# A nanobody against a DUF6471 protein from Thiomonas

The target is a DUF6471 domain-containing protein from Thiomonas, and the sequence shown may be just one domain of it. Its site combines a helical surface with a neighboring loop.

Target sequence: MLRNERNPGSADGRQAIDWEREARRIIKSLMVRHDCSAKRLSLLLELQGIEIESRALSNRINRGTFSFAFFLQIARCLNVDKVDVRAISRQ

Starting nanobody: QVQLVESGGGLVQAGGSLRLSCAASGFTFLVWRMEWYRQAPGKEREGVALIFASGHGTRYADSVKGRFTISRDNAKNTVYLQMNSLKPEDTAVYYCNVEALSPGVEVYRYWGQGTQVTVSA

The predicted pose of the binder on its target:
Amino acid sequence: MLRNERNPGSADGRQAIDWEREARRIIKSLMVRHDCSAKRLSLLLELQGIEIESRALSNRINRGTFSFAFFLQIARCLNVDKVDVRAISRQ
Amino acid sequence: QVQLVESGGGLVQAGGSLRLSCAASGFTFLVWRMEWYRQAPGKEREGVALIFASGHGTRYADSVKGRFTISRDNAKNTVYLQMNSLKPEDTAVYYCNVEALSPGVEVYRYWGQGTQVTVSA
């Protein structure tokens, strides 16, 4: 055993944040709150010149690795003025 | 009233070509993307090709890439599907389709009547 015995944090049950899942959850919660399906969102995005069909959009959202610019485009389509990042869930 | 009328289907031998047309009316054609779908007997309707309103962005099912080309003529409110190197597996009823947003931001989907394509071995 090569572990340092003075590191009790390695023994506790805290979970690292899955940032990709949290990013996915934020967009999906906004879509639910605004009653906006992936189909409707893809059409709104196309009106703003962003060409993505609904399956590709769903896949990009689900991966949670989308750019912040893409997030801003979605927020604009949904008329979202702010997002409370303090609400990022630990569960 | 939205109308989509497909034409250009028929019987063709494997390796042949057909060009389908879809004449659209009753909505703002220039604003919305258009799609082709197909349905073979006993199978689910599947997407074949999509063209965005700009006419520059296209998407294809893997089974038809390199053989089919979707295009649109916004002056004639018409979308086309050029089908080359046809295979018996391409036998199906082909439908054009539009999904559009109403002023209330509700999605409406409209289908044409379909045109039969039959590819003989």
């Amino acid at each position: 055993m090569l572990r340092n015995e003075r590191n009790p944090g390695s023994a506790d049950g805290r979970q690292a944040i899955d940032w990709e899942r949290e990013a996915r959850r934020i967009i999906k919660s906004l879509m639910v709150r605004h009653d906006c399906s992936a189909k409707r969102l893809s059409l709104l995005l196309e009106l703003q010149g962003i060409e993505i069909e609904s399956r590709a959009l769903s896949n990009r959202i689900n991966r949670g690795t989308f750019s912040f610019a893409f997030f801003l485009q979605i927020a604009r389509c949904l008329n979202v003025d702010k997002v409370d990042v303090r609400a990022i869930s630990r569960q | 009233q939205v109308q989509l009328v497909e034409s250009g289907g028929g019987l063709v031998q494997a390796g042949g070509s057909l060009r389908l047309s879809c004449a659209a009316s009753g909505f703002t054609f220039l604003v919305w993307r258009m799609e082709w779908y197909r349905q073979a007997p006993g199978k689910e309707r599947e997407g074949v090709a999509l063209i965005f309103a700009s006419g520059h962005g296209t998407r294809y099912a893997d089974s038809v890439k390199g053989r089919f080309t979707i295009s649109r003529d916004n002056a004639k409110n018409t979308v086309y599907l050029q089908m080359n190197s046809l295979k018996p597996e391409d036998t199906a009823v082909y439908y054009c389709n539009v999904e559009a947003l109403s002023p209330g931001v509700e999605v409406y989907r409209y289908w044409g009547q379909g045109t039969q394509v039959t590819v003989s071995a």

Residues are numbered sequentially along each chain, without an antibody numbering scheme. The target's helices present basic Lys39 and Arg40, nonpolar Leu43, Leu44 and Leu47, acidic Glu46, and polar Ser42 and Ser54. Its loop adds Glu51, Ile52 and Glu53.

All structures and effects on binding here are computational predictions, not measurements. Each design mutates the best nanobody so far, the current lead, and is compared with it.

## 1. E99Y

The binder's Glu99, in CDR3, lies against the target's Lys39 and forms a salt bridge with it. E99Y is predicted to reduce binding. The complex has no reliable pose, but a neutral ring cannot supply the lost charge pairing, which may explain the decline.

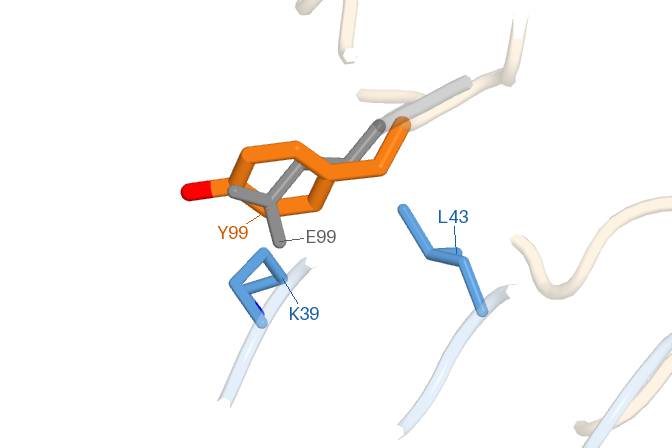
E99Y beside the target's Lys39 and Leu43, with the old side chain gray, the new one orange and target residues blue. The close-ups each come from a single predicted structure, whose polar contacts are dashed; the text goes by what most predictions agree on, which may be fewer bonds.

## 2. F52L

The binder's Phe52, in CDR2, rests against the target's Glu46, Glu51 and Ile52. Relative to the current lead, F52L makes a far poorer predicted binder, whose position on the target is uncertain. Leucine is still hydrophobic, so the ring's broad, flat shape probably matters.

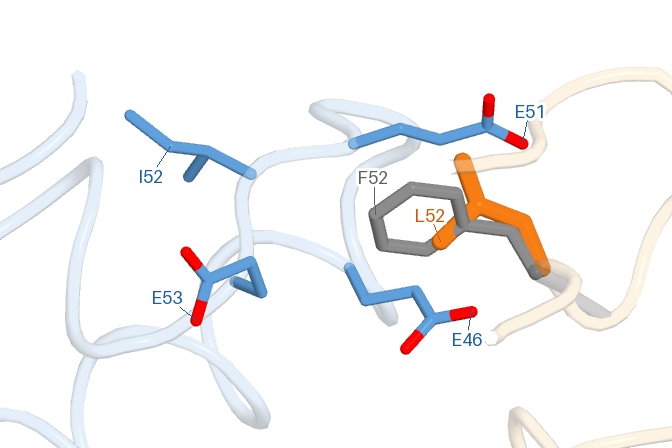
F52L, laid onto the earlier design's pose, near the target's Glu46, Glu51, Ile52 and Glu53.

## 3. E99A, L101Y and R109H

In the binder's CDR3, Glu99 pairs with the target's Lys39, Arg109 sits near that same positive charge, and Leu101 meets the target's Leu43 and Leu44. Together, E99A, L101Y and R109H strongly disfavor modelled binding. No dependable pose emerges. Losing the salt bridge or crowding the leucine patch could each contribute.

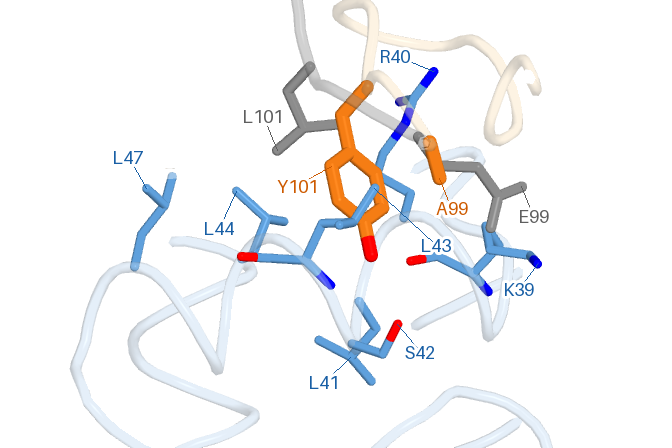
L101Y and E99A, laid onto the earlier design's pose, near the target's Lys39, Leu43 and Leu44.

## 4. F52Y

F52Y adds a hydroxyl to the binder's ring that touches the target's Glu46, Glu51 and Ile52. In its presence, predicted binding appears diminished, and the pose is unsettled. The penalty is smaller than with leucine, suggesting that the ring helps but the hydroxyl is awkward to accommodate.

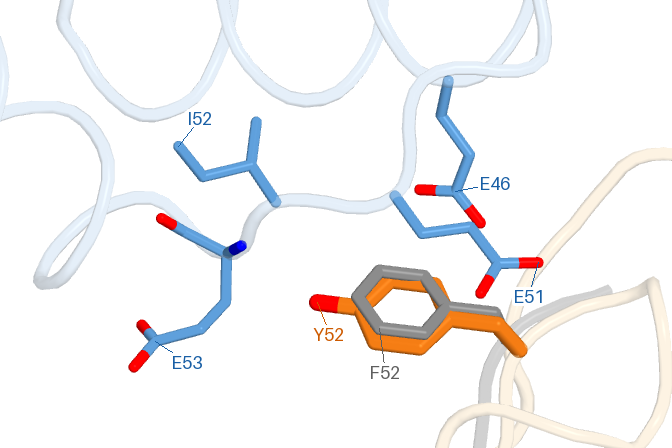
F52Y beside the target's Glu46, Glu51, Ile52 and Glu53.

## 5. L50H and F52S

The binder's Leu50, also in CDR2, leans on the target's Glu53, while Phe52 covers the adjoining surface. After L50H and F52S, the binder is expected to show a large loss in affinity. It cannot be placed with confidence. Both substitutions trade nonpolar surface for polar groups, but their effects cannot be separated.

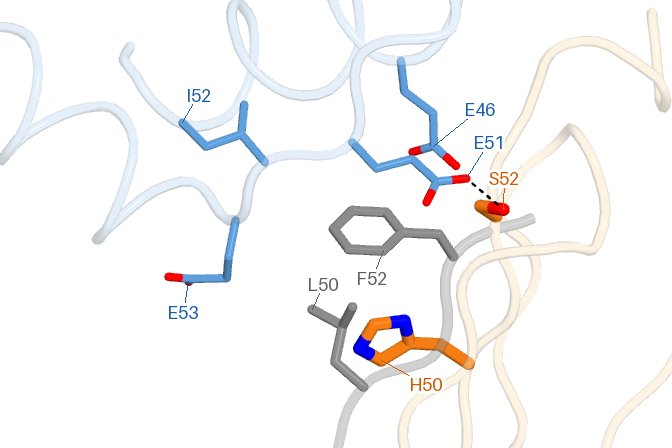
F52S and L50H near the target's Glu46, Glu51, Ile52 and Glu53.

## 6. F52R

F52R replaces the binder's ring with a positive side chain beside the target's acidic Glu46 and Glu51. The predicted effect is to reduce binding sharply, leaving no trustworthy pose. Complementary charge seems a poor substitute for a rigid ring, which can lie along the nonpolar stems of glutamates.

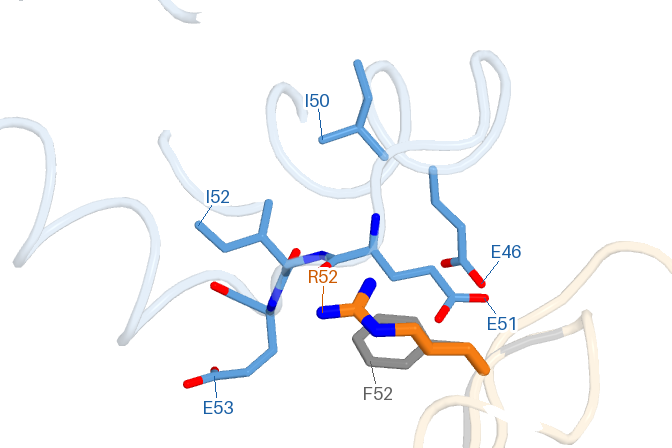
F52R, laid onto the earlier design's pose, near the target's Glu46, Glu51, Ile52 and Glu53.

## 7. F52Y and E99Q

F52Y alters the binder's contact with the target's loop, and E99Q neutralizes its partner for the target's Lys39. The pair makes a far poorer predicted binder than the current lead. The pose is unresolved. Since the loss exceeds that of F52Y alone, removing the charge probably adds a cost.

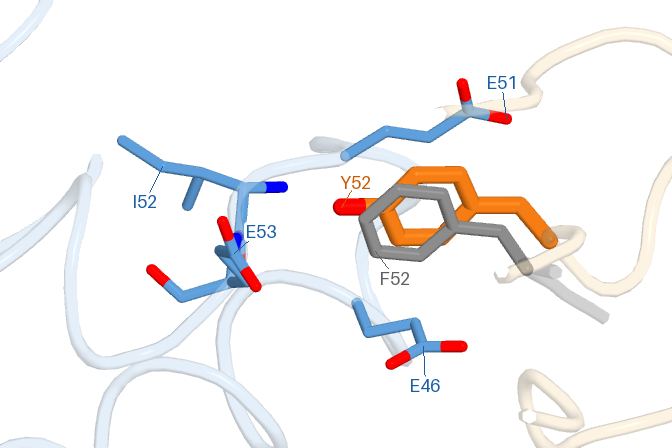
F52Y, from the double mutant, beside the target's Glu46, Glu51, Ile52 and Glu53.

## 8. L50I

The binder's Leu50 touches the target's Glu53, and L50I changes its branching without changing its size. This mutation disfavors binding in the prediction and gives no firm pose. Branching closer to the backbone may fit badly here, pointing to a requirement for shape.

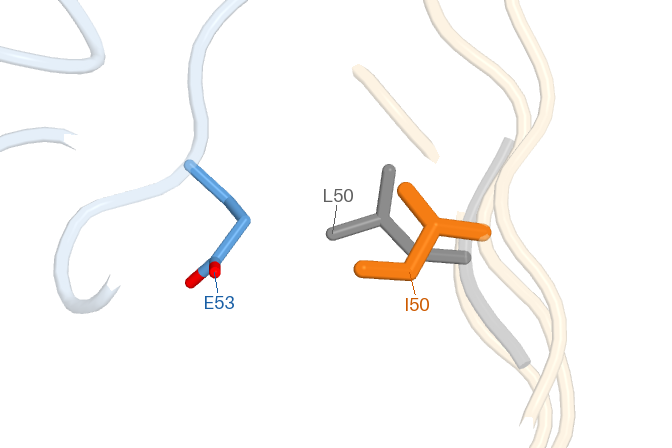
L50I beside the target's Glu53.

## 9. V31E, L50I and V107I

The binder's Val31, in CDR1, grazes the target's Leu47, and Leu50 meets the target's Glu53. Val107, in CDR3, nestles against the target's Lys39, Arg40 and Leu43. With V31E, L50I and V107I, modelled binding appears diminished and the arrangement is uncertain. L50I alone gives a comparable setback, so little can be concluded about the other mutations.

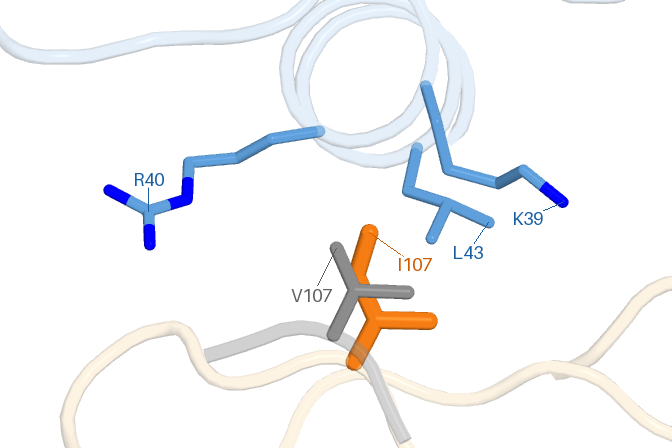
V107I beside the target's Lys39, Arg40 and Leu43.

## 10. V105D and E106R

In the binder's CDR3, Val105 lies against the target's Arg40 and hydrogen bonds to it through the backbone, while Glu106 only brushes it. After V105D and E106R, the binder shows a predicted gain in affinity and becomes the current lead.

The binder's Asp105 keeps the backbone bond and adds a salt bridge to Arg40, while Arg106 makes no lasting contact. The binder's Arg109 also no longer sits near the target's Lys39. Better charge matching is a plausible cause, though neither mutation is tested alone.

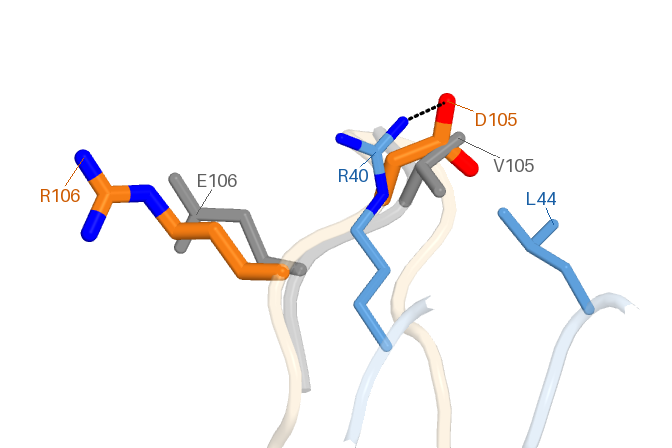
V105D and E106R near the target's Arg40 and Leu44.

## 11. L30R

The binder's Leu30, in CDR1, has no stable contact with the target. L30R is predicted to boost binding, and it is carried forward into the current lead. Arg30 makes no stable contact either, and the binder's Arg109 is again close to the target's Lys39. The contacts do not explain this gain.

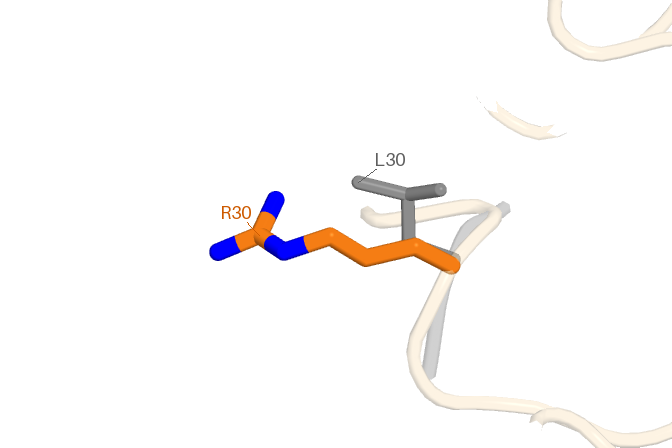
L30R, with no target residue close enough to be drawn.

## 12. F52Y and L101V

In the current lead, Phe52 contacts the target's Glu46 and loop residues Glu51, Ile52 and Glu53, while Leu101 reaches the target's Arg40, Leu43 and Leu44. F52Y with L101V makes a much poorer predicted binder, without a credible pose. Tyrosine is already unfavorable alone, and the shorter valine may also underfill the leucine patch.

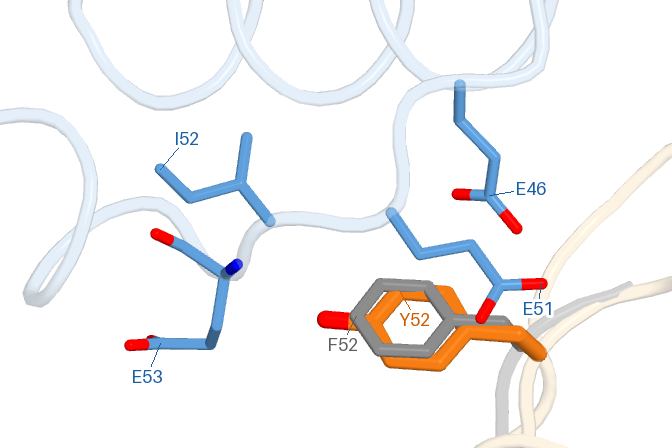
F52Y, from the design containing L101V, beside the target's Glu46, Glu51, Ile52 and Glu53.

## 13. E99Y, P103R and G104A

In the binder's CDR3, Glu99 pairs with the target's Lys39, Pro103 has no regular contact, and Gly104 skims the target's Arg40. Combining E99Y, P103R and G104A strongly disfavors predicted binding.

Tyr99 lies against the target's Lys39 and Leu43 without a salt bridge, and neither Arg103 nor Ala104 engages the target steadily. The binder's Arg33 loses its packing against the target's Ser42 and Leu43, and Leu101 loses Arg40. Replacing proline may reshape CDR3 while adding positive charge near a basic surface.

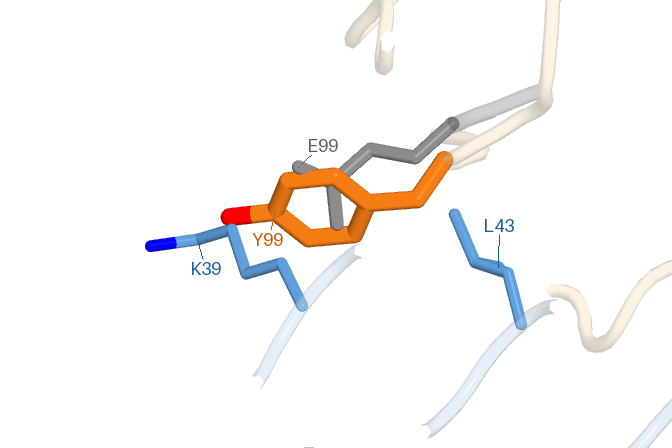
E99Y beside the target's Lys39 and Leu43.

## 14. A53G and D105V

The backbone of the binder's Ala53, in CDR2, hydrogen bonds to the target's Glu46. Asp105 touches the target's Arg40 and bonds to it through the backbone. In the presence of A53G and D105V, computed binding appears greatly diminished.

Gly53 loses its bond and only grazes the target's Glu46 and Glu51. Val105 keeps its backbone bond and meets the target's Leu44. The binder's Arg33 and Ser54 gain backbone bonds with the target's Glu46 and Glu51, respectively, but Arg33 lets go of the target's Ser42. A looser CDR2, the lost negative charge, or both may be responsible.

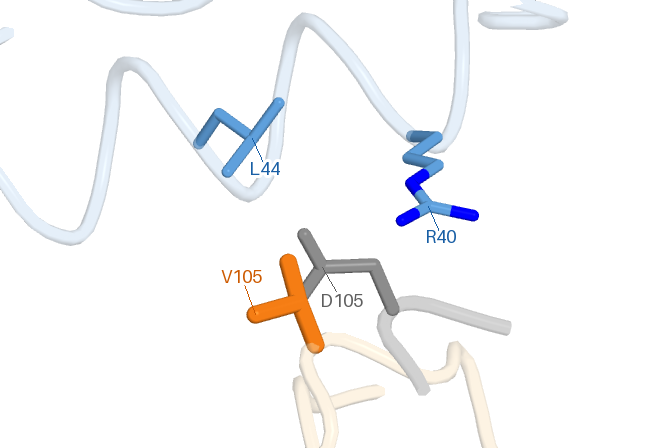
D105V beside the target's Arg40 and Leu44.

## 15. E99Y, G104A and R109A

The binder's Glu99 and Arg109 bring opposite charges near the target's Lys39, and Gly104 lightly touches the target's Arg40. After E99Y, G104A and R109A, the binder is expected to gain affinity, and all three enter the current lead.

Tyr99 rests against Lys39, and the binder's Glu35 takes over the salt bridge. Ala104 and Ala109 make no steady contacts, and the binder's Leu101 and Asp105 lose their packing against Arg40. Design 13 has the same parent but carries P103R instead of R109A, so removing Arg109, keeping Pro103, or both make the difference. Tyrosine may be acceptable once Lys39 has another acidic partner and no repelling neighbor.

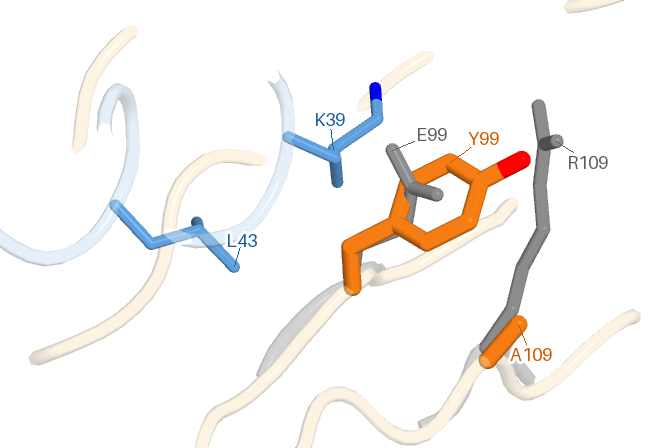
E99Y and R109A near the target's Lys39 and Leu43.

## 16. F52R

The binder's Phe52 still spans the target's Glu46, Glu51, Ile52 and Glu53. In this background, F52R is predicted to reduce binding severely, again with no reliable pose. The remodelled CDR3 apparently cannot compensate for the missing ring.

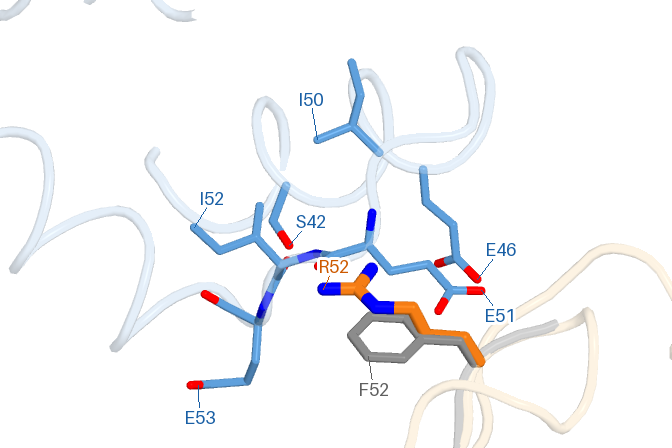
F52R, laid onto the earlier design's pose, near the target's Ser42, Glu46, Glu51, Ile52 and Glu53.

## 17. V31G, F52D and D105T

The binder's Val31 brushes the target's Leu47, Phe52 covers the acidic loop, and Asp105 bonds through its backbone to the target's Arg40. V31G, F52D and D105T together make a far poorer predicted binder, whose placement is uncertain. An aspartate among the target's glutamates is a likely liability, though the other mutations may contribute.

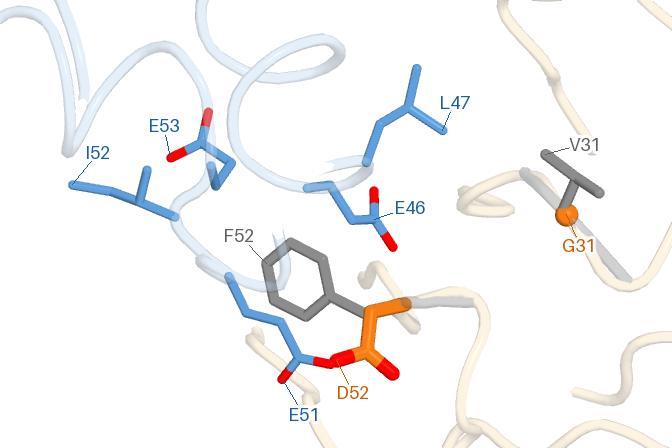
F52D and V31G, laid onto the earlier design's pose, near the target's Glu46, Leu47, Glu51 and Glu53.

## 18. L50N

The binder's Leu50 now makes only glancing contact with the target's Glu53. L50N strongly disfavors modelled binding.

Asn50 hydrogen bonds to Glu53, and the binder's Arg33 gains contact with that residue while losing its bonds to the target's Ser42. Added contacts from the binder's Ser54 to the target's Glu51, and from Tyr99 to the target's Leu43, do not compensate. Leucine may help position its neighbors, which would also fit the cost of isoleucine.

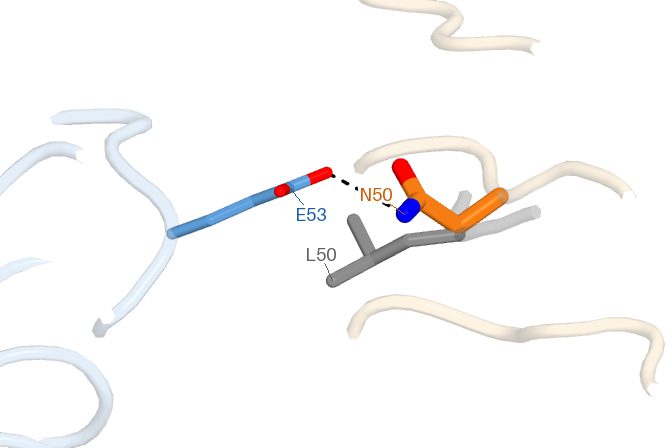
L50N beside the target's Glu53.

## 19. S102D

The binder's Ser102, in CDR3, has no persistent contact with the target. With S102D, predicted binding appears essentially unaffected, and the current lead stays. Asp102 also finds no partner, although the binder's Tyr99 gains contact with the target's Leu43. The new charge probably lies too far from the target to matter.

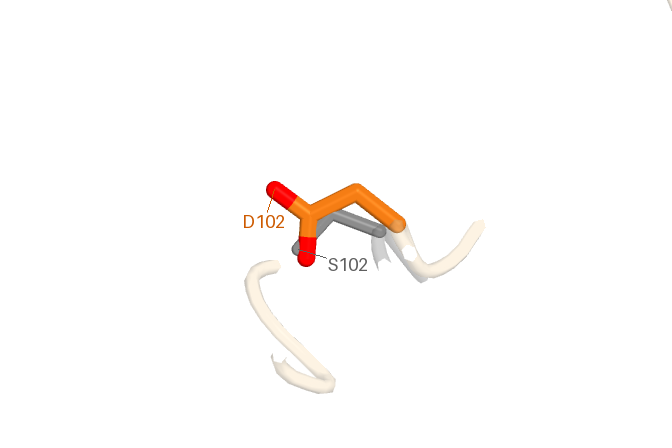
S102D, with no target residue close enough to be drawn.

## What this target wants from a binder

The best overall is design 15, carrying L30R, E99Y, G104A, V105D, E106R and R109A. It is predicted to bind far better than the starting nanobody, with moderate confidence in the modelled interface.

Final nanobody: QVQLVESGGGLVQAGGSLRLSCAASGFTFRVWRMEWYRQAPGKEREGVALIFASGHGTRYADSVKGRFTISRDNAKNTVYLQMNSLKPEDTAVYYCNVYALSPADRVYAYWGQGTQVTVSA

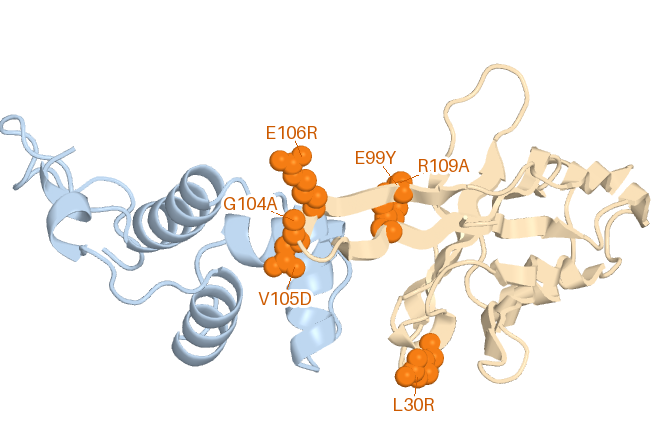
The whole final complex, with the target pale blue, the binder pale orange and side chains that differ from the start as orange spheres.

At the target's acidic loop, the predictions favor phenylalanine at binder position 52, supported by leucine at 50. Every design replacing either residue fares worse. Around them, the binder's Arg33 bonds to the target's Ser42 and Glu46, the Ala53 backbone to Glu46, and Ser54 to the target's Glu51.

Along the helix, the modelled interface uses nonpolar side chains: the binder's Trp32 against the target's Leu47, Leu101 against Leu43 and Leu44, and Val107 against Lys39, Arg40 and Leu43. None of these is tested in isolation.

At the target's basic patch, the predictions favor an acidic partner for Lys39, either the binder's Glu99 or its Glu35 alongside Tyr99 and Ala109. They also lean toward aspartate at binder position 105, although only its backbone bond to the target's Arg40 persists in the final complex.

The predictions argue against leaving the target's Lys39 unpaired, loosening the hold of the binder's Arg33 on Ser42, or trading the nonpolar fit of CDR2 for a new charge or hydrogen bond.